The target is a winged helix-turn-helix domain-containing protein from the Terrabacteria group. Its site spans several helices, a strand and nearby loops, and mixes positively charged side chains with aromatic ones.

Target sequence: MAIPDFQAFMYPFLILLKDKKEHSLQEAYSFLAEHFQLTDEEKEERLPSGKQLVYHNRIGWARTYLSKAGLLRIVRRATFVITESGQELINDPSINKLSKNDLLKYKGIQTFLKSKE

The binder is a nanobody, numbered sequentially rather than by an antibody scheme, and starts as: QVQLQESGGGLVQAGDSLRLSCAASGRTYLIDEVGWFRQAPGKEREFVAGIIWDNGNTHYADFVKGRFTISRDNVKNTVYLQMNSLKPEDTAVYYCAADDAVLSYGGGDDYDYWGQGTQVTVSS

Co-folded model of the target and the binder:
């Protein structure tokens, strides 16, 4: 199996946070690796630079988009909680995944994407 | 890449105030948190204060005891440390540091980007 694209991590990341408690980035790495049943080889695969694991990098991007969309907030270093908007999203039974396009309606995402240009 | 540059250090007397600045440049949209650290000669670097870039939430080391205030200006991409009621024990090189939203979190004092430091000296 290949490591999922970062967009695939976004919805399950919010599911980790659904209990409205604080969760760490390390918890997210463990939870999402288990959720997608990443192999030992996949969990050790590194970016071409050699400086970061691929699945860590993709989860980091997923977290970043979720934060910029206002679906989670950072309460302290590498520690997150779901926002009211995030809760509404995961409580909607018609939603079971997220893409970048699904986030375009959030003002914070529009600002973030412009700053990346 | 994010680059950080501190300024505002100097020599002051006990009881004085001083404001440090940390100007961020480069890919600043990746910044999650900016923190101030300090290191006195012969001592380990220690956390002083931090601010979450996007929402402004702050936190402080216990020794600050309300004397220091961290703040931000996201238009200028600058974080400030206002230091009041300075004591000789506050003498140190002060560093700003930033965490990257995407890089692997290393924990502790292993922030992803560091400035060069600015000297604060408080005479009695």
């Amino acid at each position: 199996m290949a490591i999922p694209d970062f967009q695939a991590f976004m919805y399950p990341f919010l599911i980790l946070l659904k209990d409205k408690k604080e969760h760490s980035l390390q918890e997210a790495y463990s939870f999402l690796a288990e959720h997608f049943q990443l192999t030992d080889e996949e969990k050790e695969e590194r970016l071409p630079s050699g400086k970061q694991l691929v699945y860590h990098n993709r989860i980091g991007w997923a977290r970043t988009y979720l934060s910029k969309a206002g679906l989670l907030r950072i309460v302290r270093r590498a520690t997150f909680v779901i926002t009211e908007s995030g809760q509404e999203l995961i409580n909607d039974p018609s939603i079971n995944k997220l893409s970048k396009n699904d986030l375009l309606k959030y003002k914070g995402i529009q600002t973030f994407l412009k700053s990346k240009e | 890449q994010v680059q950080l540059q501190e300024s505002g250090g100097g020599l002051v007397q006990a009881g004085d105030s001083l404001r440090l600045s940390c100007a961020a440049s480069g890919r600043t949209y990746l910044i999650d948190e900016v923190g101030w650290f300090r290191q006195a000669p012969g001592k380990e670097r220690e956390f002083v204060a931090g601010i979450i870039w996007d929402n402004g939430n702050t936190h402080y080391a216990d020794f600050v005891k309300g004397r220091f205030t961290i703040s931000r200006d996201n238009v200028k991409n600058t974080v400030y440390l206002q230091m009041n009621s300075l004591k000789p024990e506050d003498t140190a090189v002060y560093y700003c540091a930033a965490d990257d939203a995407v890089l692997s979190y290393g924990g502790g004092d292993d922030y992803d980007y560091w400035g060069q430091g600015t000297q604060v000296t408080v005479s009695s």

All structures and outcomes here come from comparing computed models, and none is measured. Each round mutates the best design so far, called the parent.

Round 1 makes A101S in CDR3, where Ala101 rests against target Thr64 and hydrogen-bonds through its backbone to Arg63. The variant ranks higher and becomes the parent. Serine keeps both contacts and adds a hydrogen bond to Thr64, the likely benefit of a hydroxyl that brings little bulk.

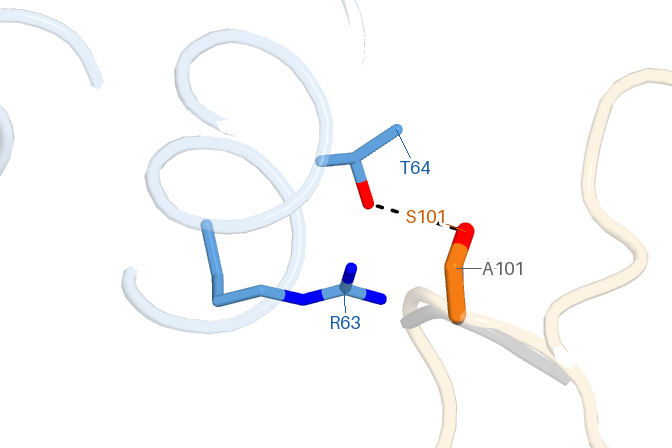
A101S beside target Arg63 and Thr64, with the old side chain gray, the new one orange and target residues blue. In every panel, a dashed line is a polar contact in that particular model; the discussion ignores those that don't recur across predictions.

Round 2 tries Y29M in CDR1. Binder Tyr29 lies against target Phe112, Ser115 and Lys116, with a backbone bond to Lys68. The result is a predicted loss. Methionine keeps all but the Lys116 contact, suggesting that a flexible chain covers this patch less well than a ring.

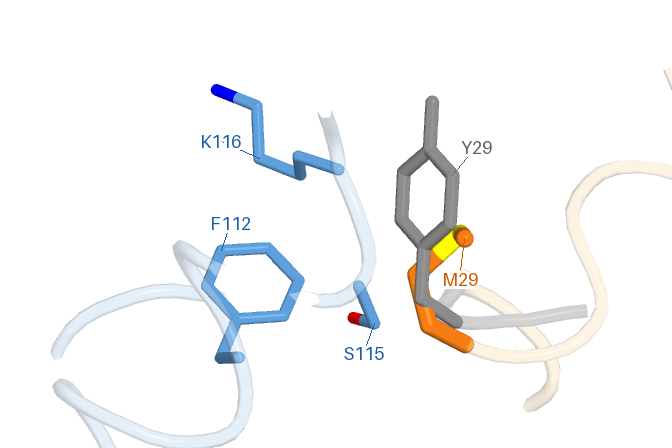
Y29M with target Phe112, Ser115 and Lys116.

Round 3 combines L30F/D54S/Y105W. Binder Leu30 touches target Trp61, Asp54 forms a salt bridge with target Lys68, and Tyr105 has no stable partner in this parent. The variant scores far below the parent and cannot be placed reliably. The missing charge or the larger rings could be responsible.

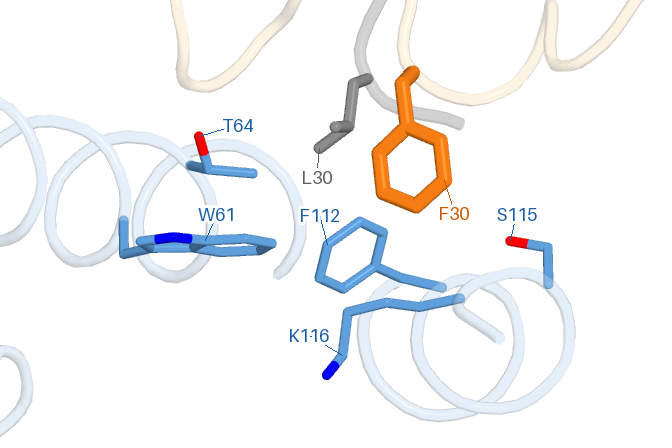
L30F among target Trp61, Thr64 and Phe112.

Round 4 makes E33Q/D54Y/G108T. Binder Glu33 grazes target Arg77, Gly108 bonds to it through the backbone, and Asp54 pairs with target Lys68. This ranks far worse, with no dependable binding geometry. Removing two acids near basic residues may hurt, as may restricting a flexible glycine.

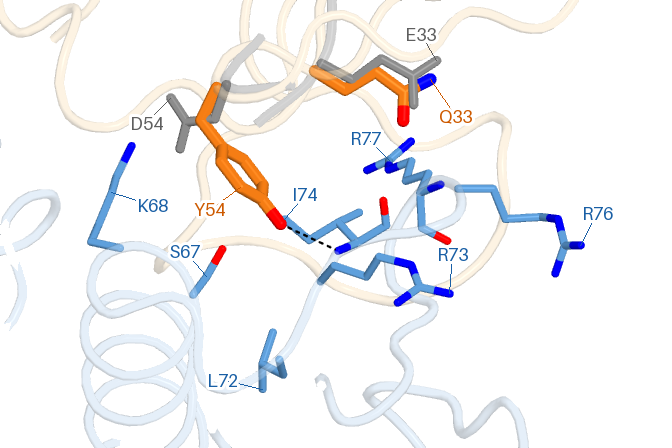
D54Y and E33Q near target Lys68, Ile74 and Arg77.

Round 5 tests D32E, lengthening an acid that pairs with target Arg63 and touches Ile74. It ranks about level and is not kept. Glutamate preserves both contacts and reaches the backbone of target Ala78, but the extra hydrogen bond brings no evident advantage.

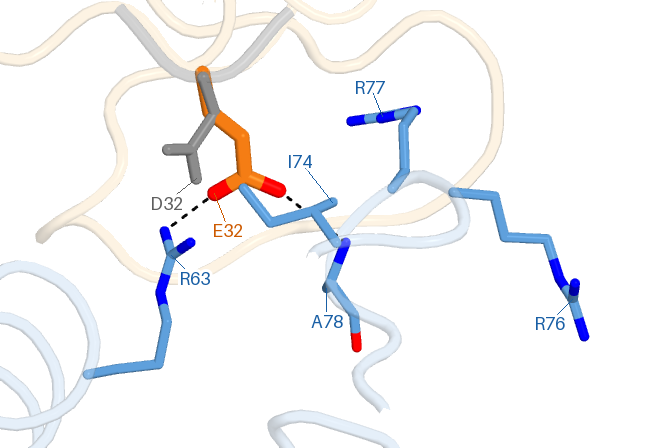
D32E with target Arg63, Ile74 and Ala78.

Round 6 makes V102T. Binder Val102 leans on target Trp61 and makes a backbone bond to Gln52. The ranking is essentially unchanged, so the parent stays. Threonine retains both contacts, probably because its branched shape resembles valine's.

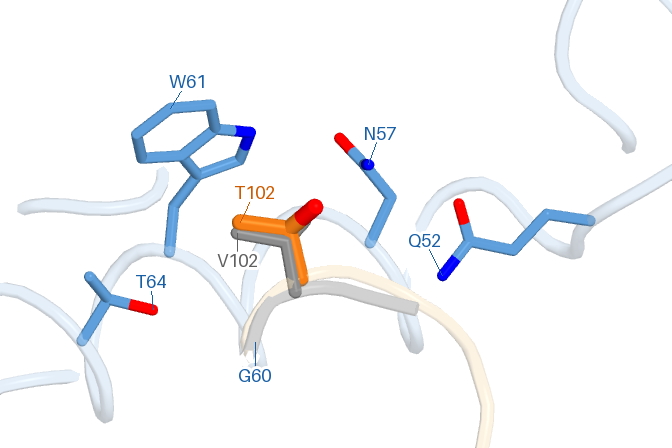
V102T beside target Gln52 and Trp61.

Round 7 combines Y29F/S104D/D110Y. Binder Tyr29 covers the target's Phe112 patch, Ser104 only brushes the target's own Tyr29 and Gln52, and the Asp110 backbone bonds to target Arg77. This is a predicted gain, and all three mutations carry forward. Asp104 hydrogen-bonds to target Tyr29, Gln52 and His56, while Phe29 and Tyr110 keep their predecessors' contacts. The new polar network is a plausible cause, though this round does not isolate it.

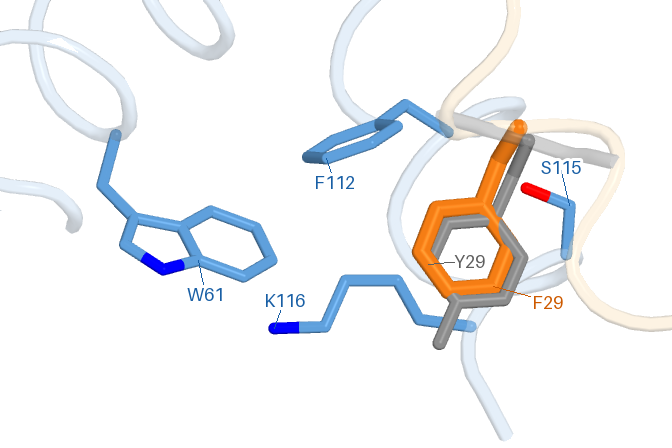
Y29F with target Trp61, Phe112, Ser115 and Lys116.

Round 8 tries F29I/D54N/G108T, changing the ring on target Phe112, the acid paired with Lys68 and the glycine bonded to Arg77. The design ranks far lower, and its placement is uncertain. Asparagine resembles aspartate but cannot form a salt bridge, one of several possible causes.

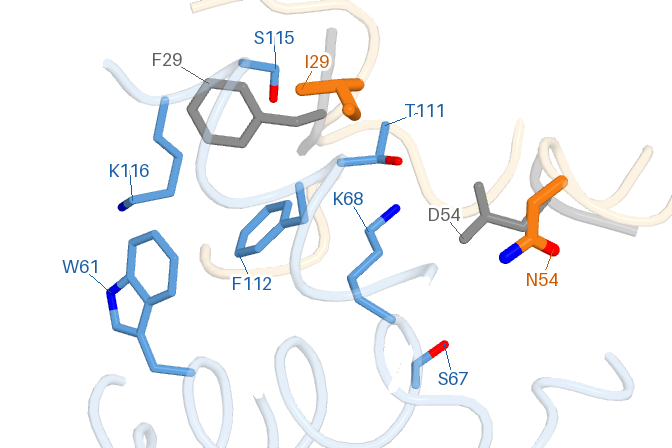
F29I and D54N near target Lys68 and Phe112.

Round 9 makes F29I/Y105H. Binder Phe29 meets target Phe112, Ser115 and Lys116, while Tyr105 now lies against target Arg77 and Ala78. The pair scores below the parent. Ile29 loses Lys116, as methionine did, and His105 loses Arg77, so reduced packing at either position may explain the drop.

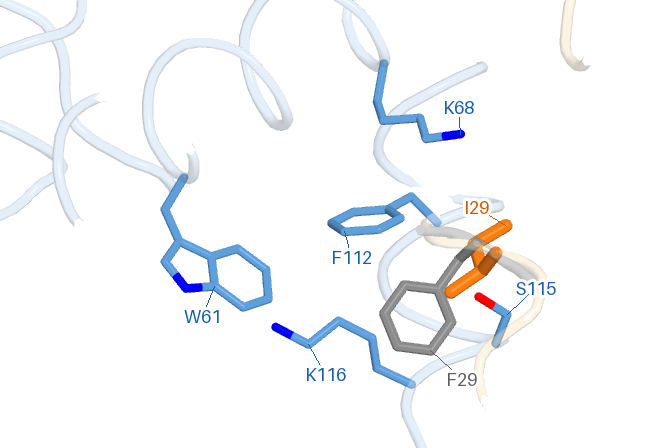
F29I beside target Phe112, Ser115 and Lys116.

Round 10 combines I52L/S101R/Y110P. Binder Ile52 contacts target Ile74 and Val75, Ser101 bonds to target Arg63 and Thr64, and the Tyr110 backbone bonds to target Arg77. A large predicted loss follows, without a trustworthy model of the complex. Arginine may crowd serine's space, and proline may distort the loop.

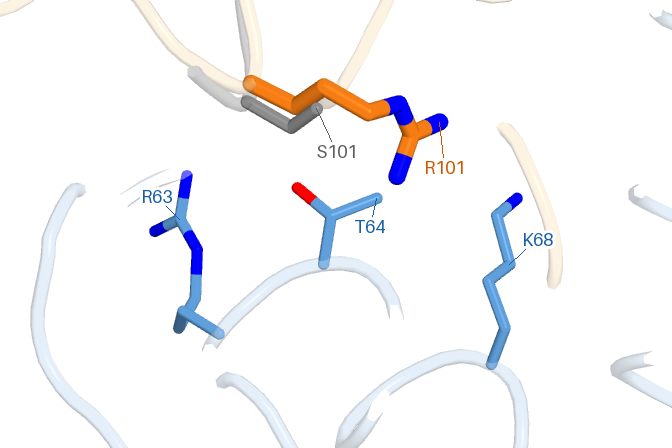
S101R with target Arg63, Thr64 and Lys68.

Round 11 tests Y111F, removing the hydroxyl from a ring that rests on target Arg77. It ranks lower. The ring still meets Arg77, although binder Ile52 loses touch with target Val75. These contacts do not clearly explain the result.

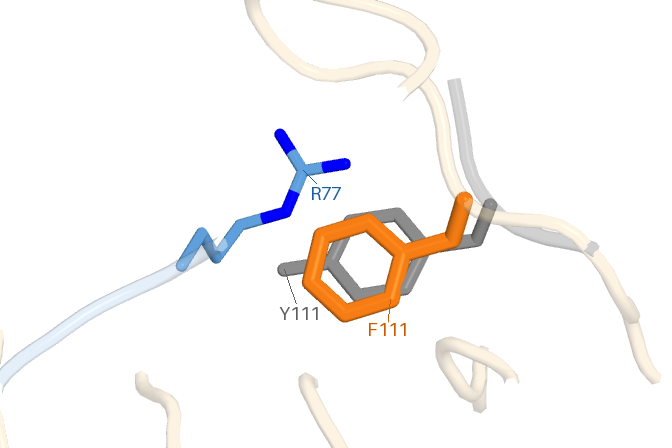
Y111F beside target Arg77.

Round 12 makes N55W/Y111Q. Binder Asn55 hydrogen-bonds to the backbone of target Ile74, and Tyr111 sits against target Arg77. The variant ranks far worse. Trp55 trades that bond for contact with target Arg73, while Gln111 trades packing for a hydrogen bond to Arg77. Either exchange could be costly.

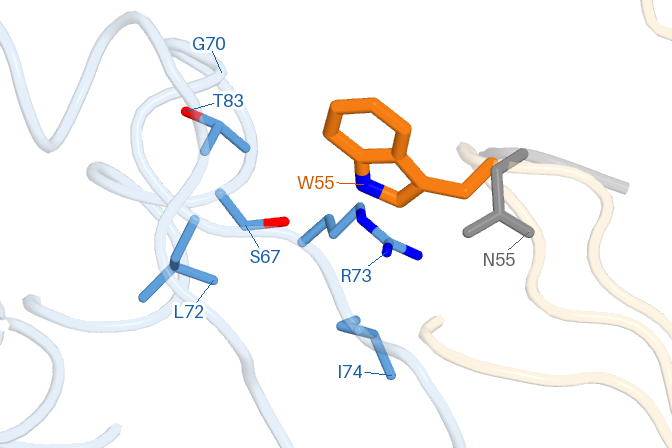
N55W near target Arg73 and Ile74.

Round 13 tries F29Y/S101G/Y111E, at residues touching the target's Phe112 patch, Thr64 and Arg77, respectively. It scores far below the parent, with no reliable arrangement of the two chains. Earlier parents tolerate tyrosine at 29, so losing the serine hydroxyl or the ring at 111 seems the likelier cause.

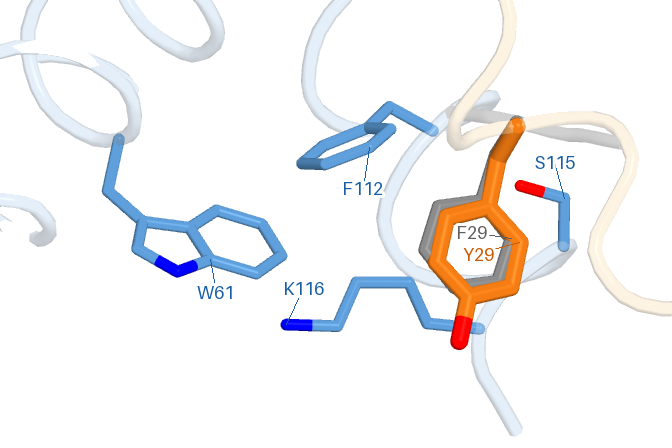
F29Y with target Trp61, Phe112, Ser115 and Lys116.

Round 14 combines S101A/V102T/L103Y. Binder Ser101 bonds to target Arg63 and Thr64, and Val102 fits against target Asn57, Gly60 and Trp61. Binder Leu103 skims target Leu25, Tyr29 and Gln52. The predicted loss is large, and the binding mode is unresolved. V102T alone is neutral in round 6, which tentatively points to the lost serine hydroxyl or the bulkier Tyr103.

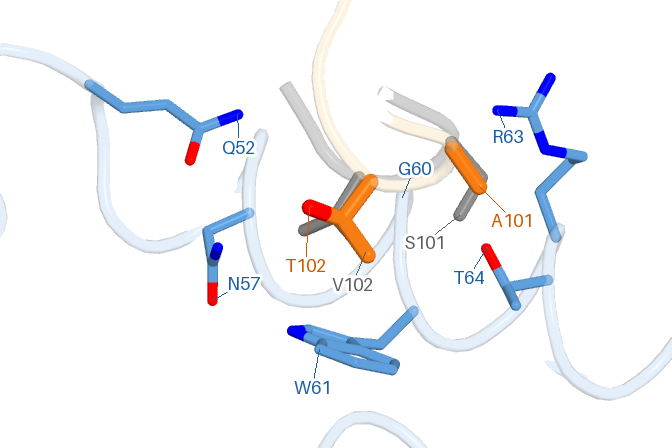
V102T and S101A near target Trp61, Arg63 and Thr64.

Round 15 makes D32E/N57S. Binder Asp32 contacts target Arg63 and Ile74, whereas the binder's Asn57, in CDR2, has no lasting target contact. The pair scores above the parent and replaces it. Glu32 keeps the salt bridge, now also lies along Arg63, and bonds to the target's Ala78 backbone. Ser57 still has no steady partner. Since D32E alone is neutral in an earlier parent, the gain may depend on Ser57 or on the round 7 mutations.

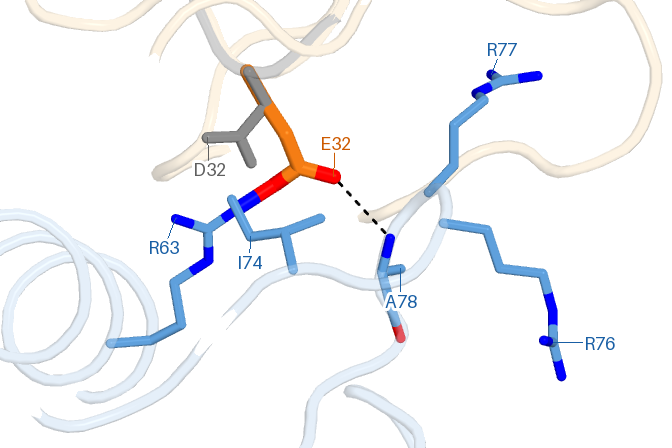
D32E among target Arg63, Ile74 and Ala78.

Round 16 tests D104G, removing the side chain that hydrogen-bonds to target Tyr29, Gln52 and His56. It ranks far lower and is dropped. Glycine makes only glancing contact with target Leu25 and Tyr29. This single mutation supports a major role for the aspartate's network, though added loop flexibility may contribute.

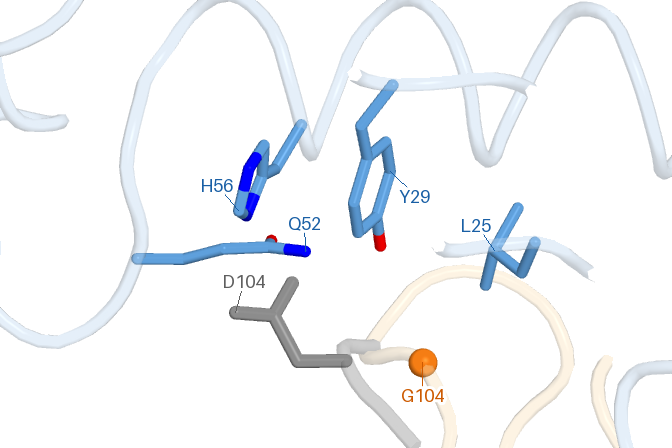
D104G with target Leu25, Tyr29, Gln52 and His56.

The best design is the one from round 15, which carries Y29F/D32E/N57S/A101S/S104D/D110Y. It ranks far higher than the start, and its interface is predicted with confidence.

Final sequence: QVQLQESGGGLVQAGDSLRLSCAASGRTFLIEEVGWFRQAPGKEREFVAGIIWDNGSTHYADFVKGRFTISRDNVKNTVYLQMNSLKPEDTAVYYCAADDSVLDYGGGDYYDYWGQGTQVTVSS

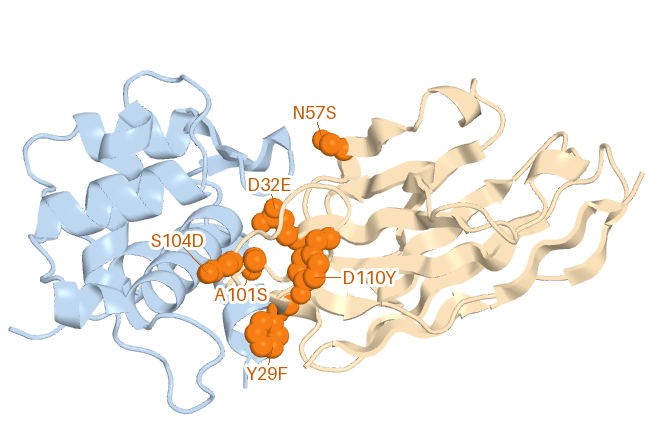
The whole final complex, with the target pale blue, the binder pale orange and side chains that differ from the start as orange spheres.

Against this target, the predictions favor short polar side chains in CDR3: aspartate at 104 for target Tyr29, Gln52 and His56, and serine at 101 for target Thr64. Between them, a small branched residue at 102 suits target Trp61. They also favor rings at the packing sites, with phenylalanine or tyrosine at 29 spanning target Phe112, Ser115 and Lys116, and tyrosine at 111, and probably 105, against target Arg77.

In the models, the target's basic residues take acidic partners: binder Glu32 with Arg63, Asp54 with Lys68, and the untested Asp99 with Arg77. Binder Ile52 and Asn55 hold the strand at target Ile74, while the backbone at 108 and 110 bonds to Arg77.

The changes the predictions most clearly disfavor are stripping the side chain from 104, replacing the ring at 29 with an aliphatic chain, and removing the hydroxyl at 111. Replacing Asp54, Asn55 or Gly108, adding bulk at 101 or 103, and placing proline at 110 also look risky, although each is tested only alongside other mutations.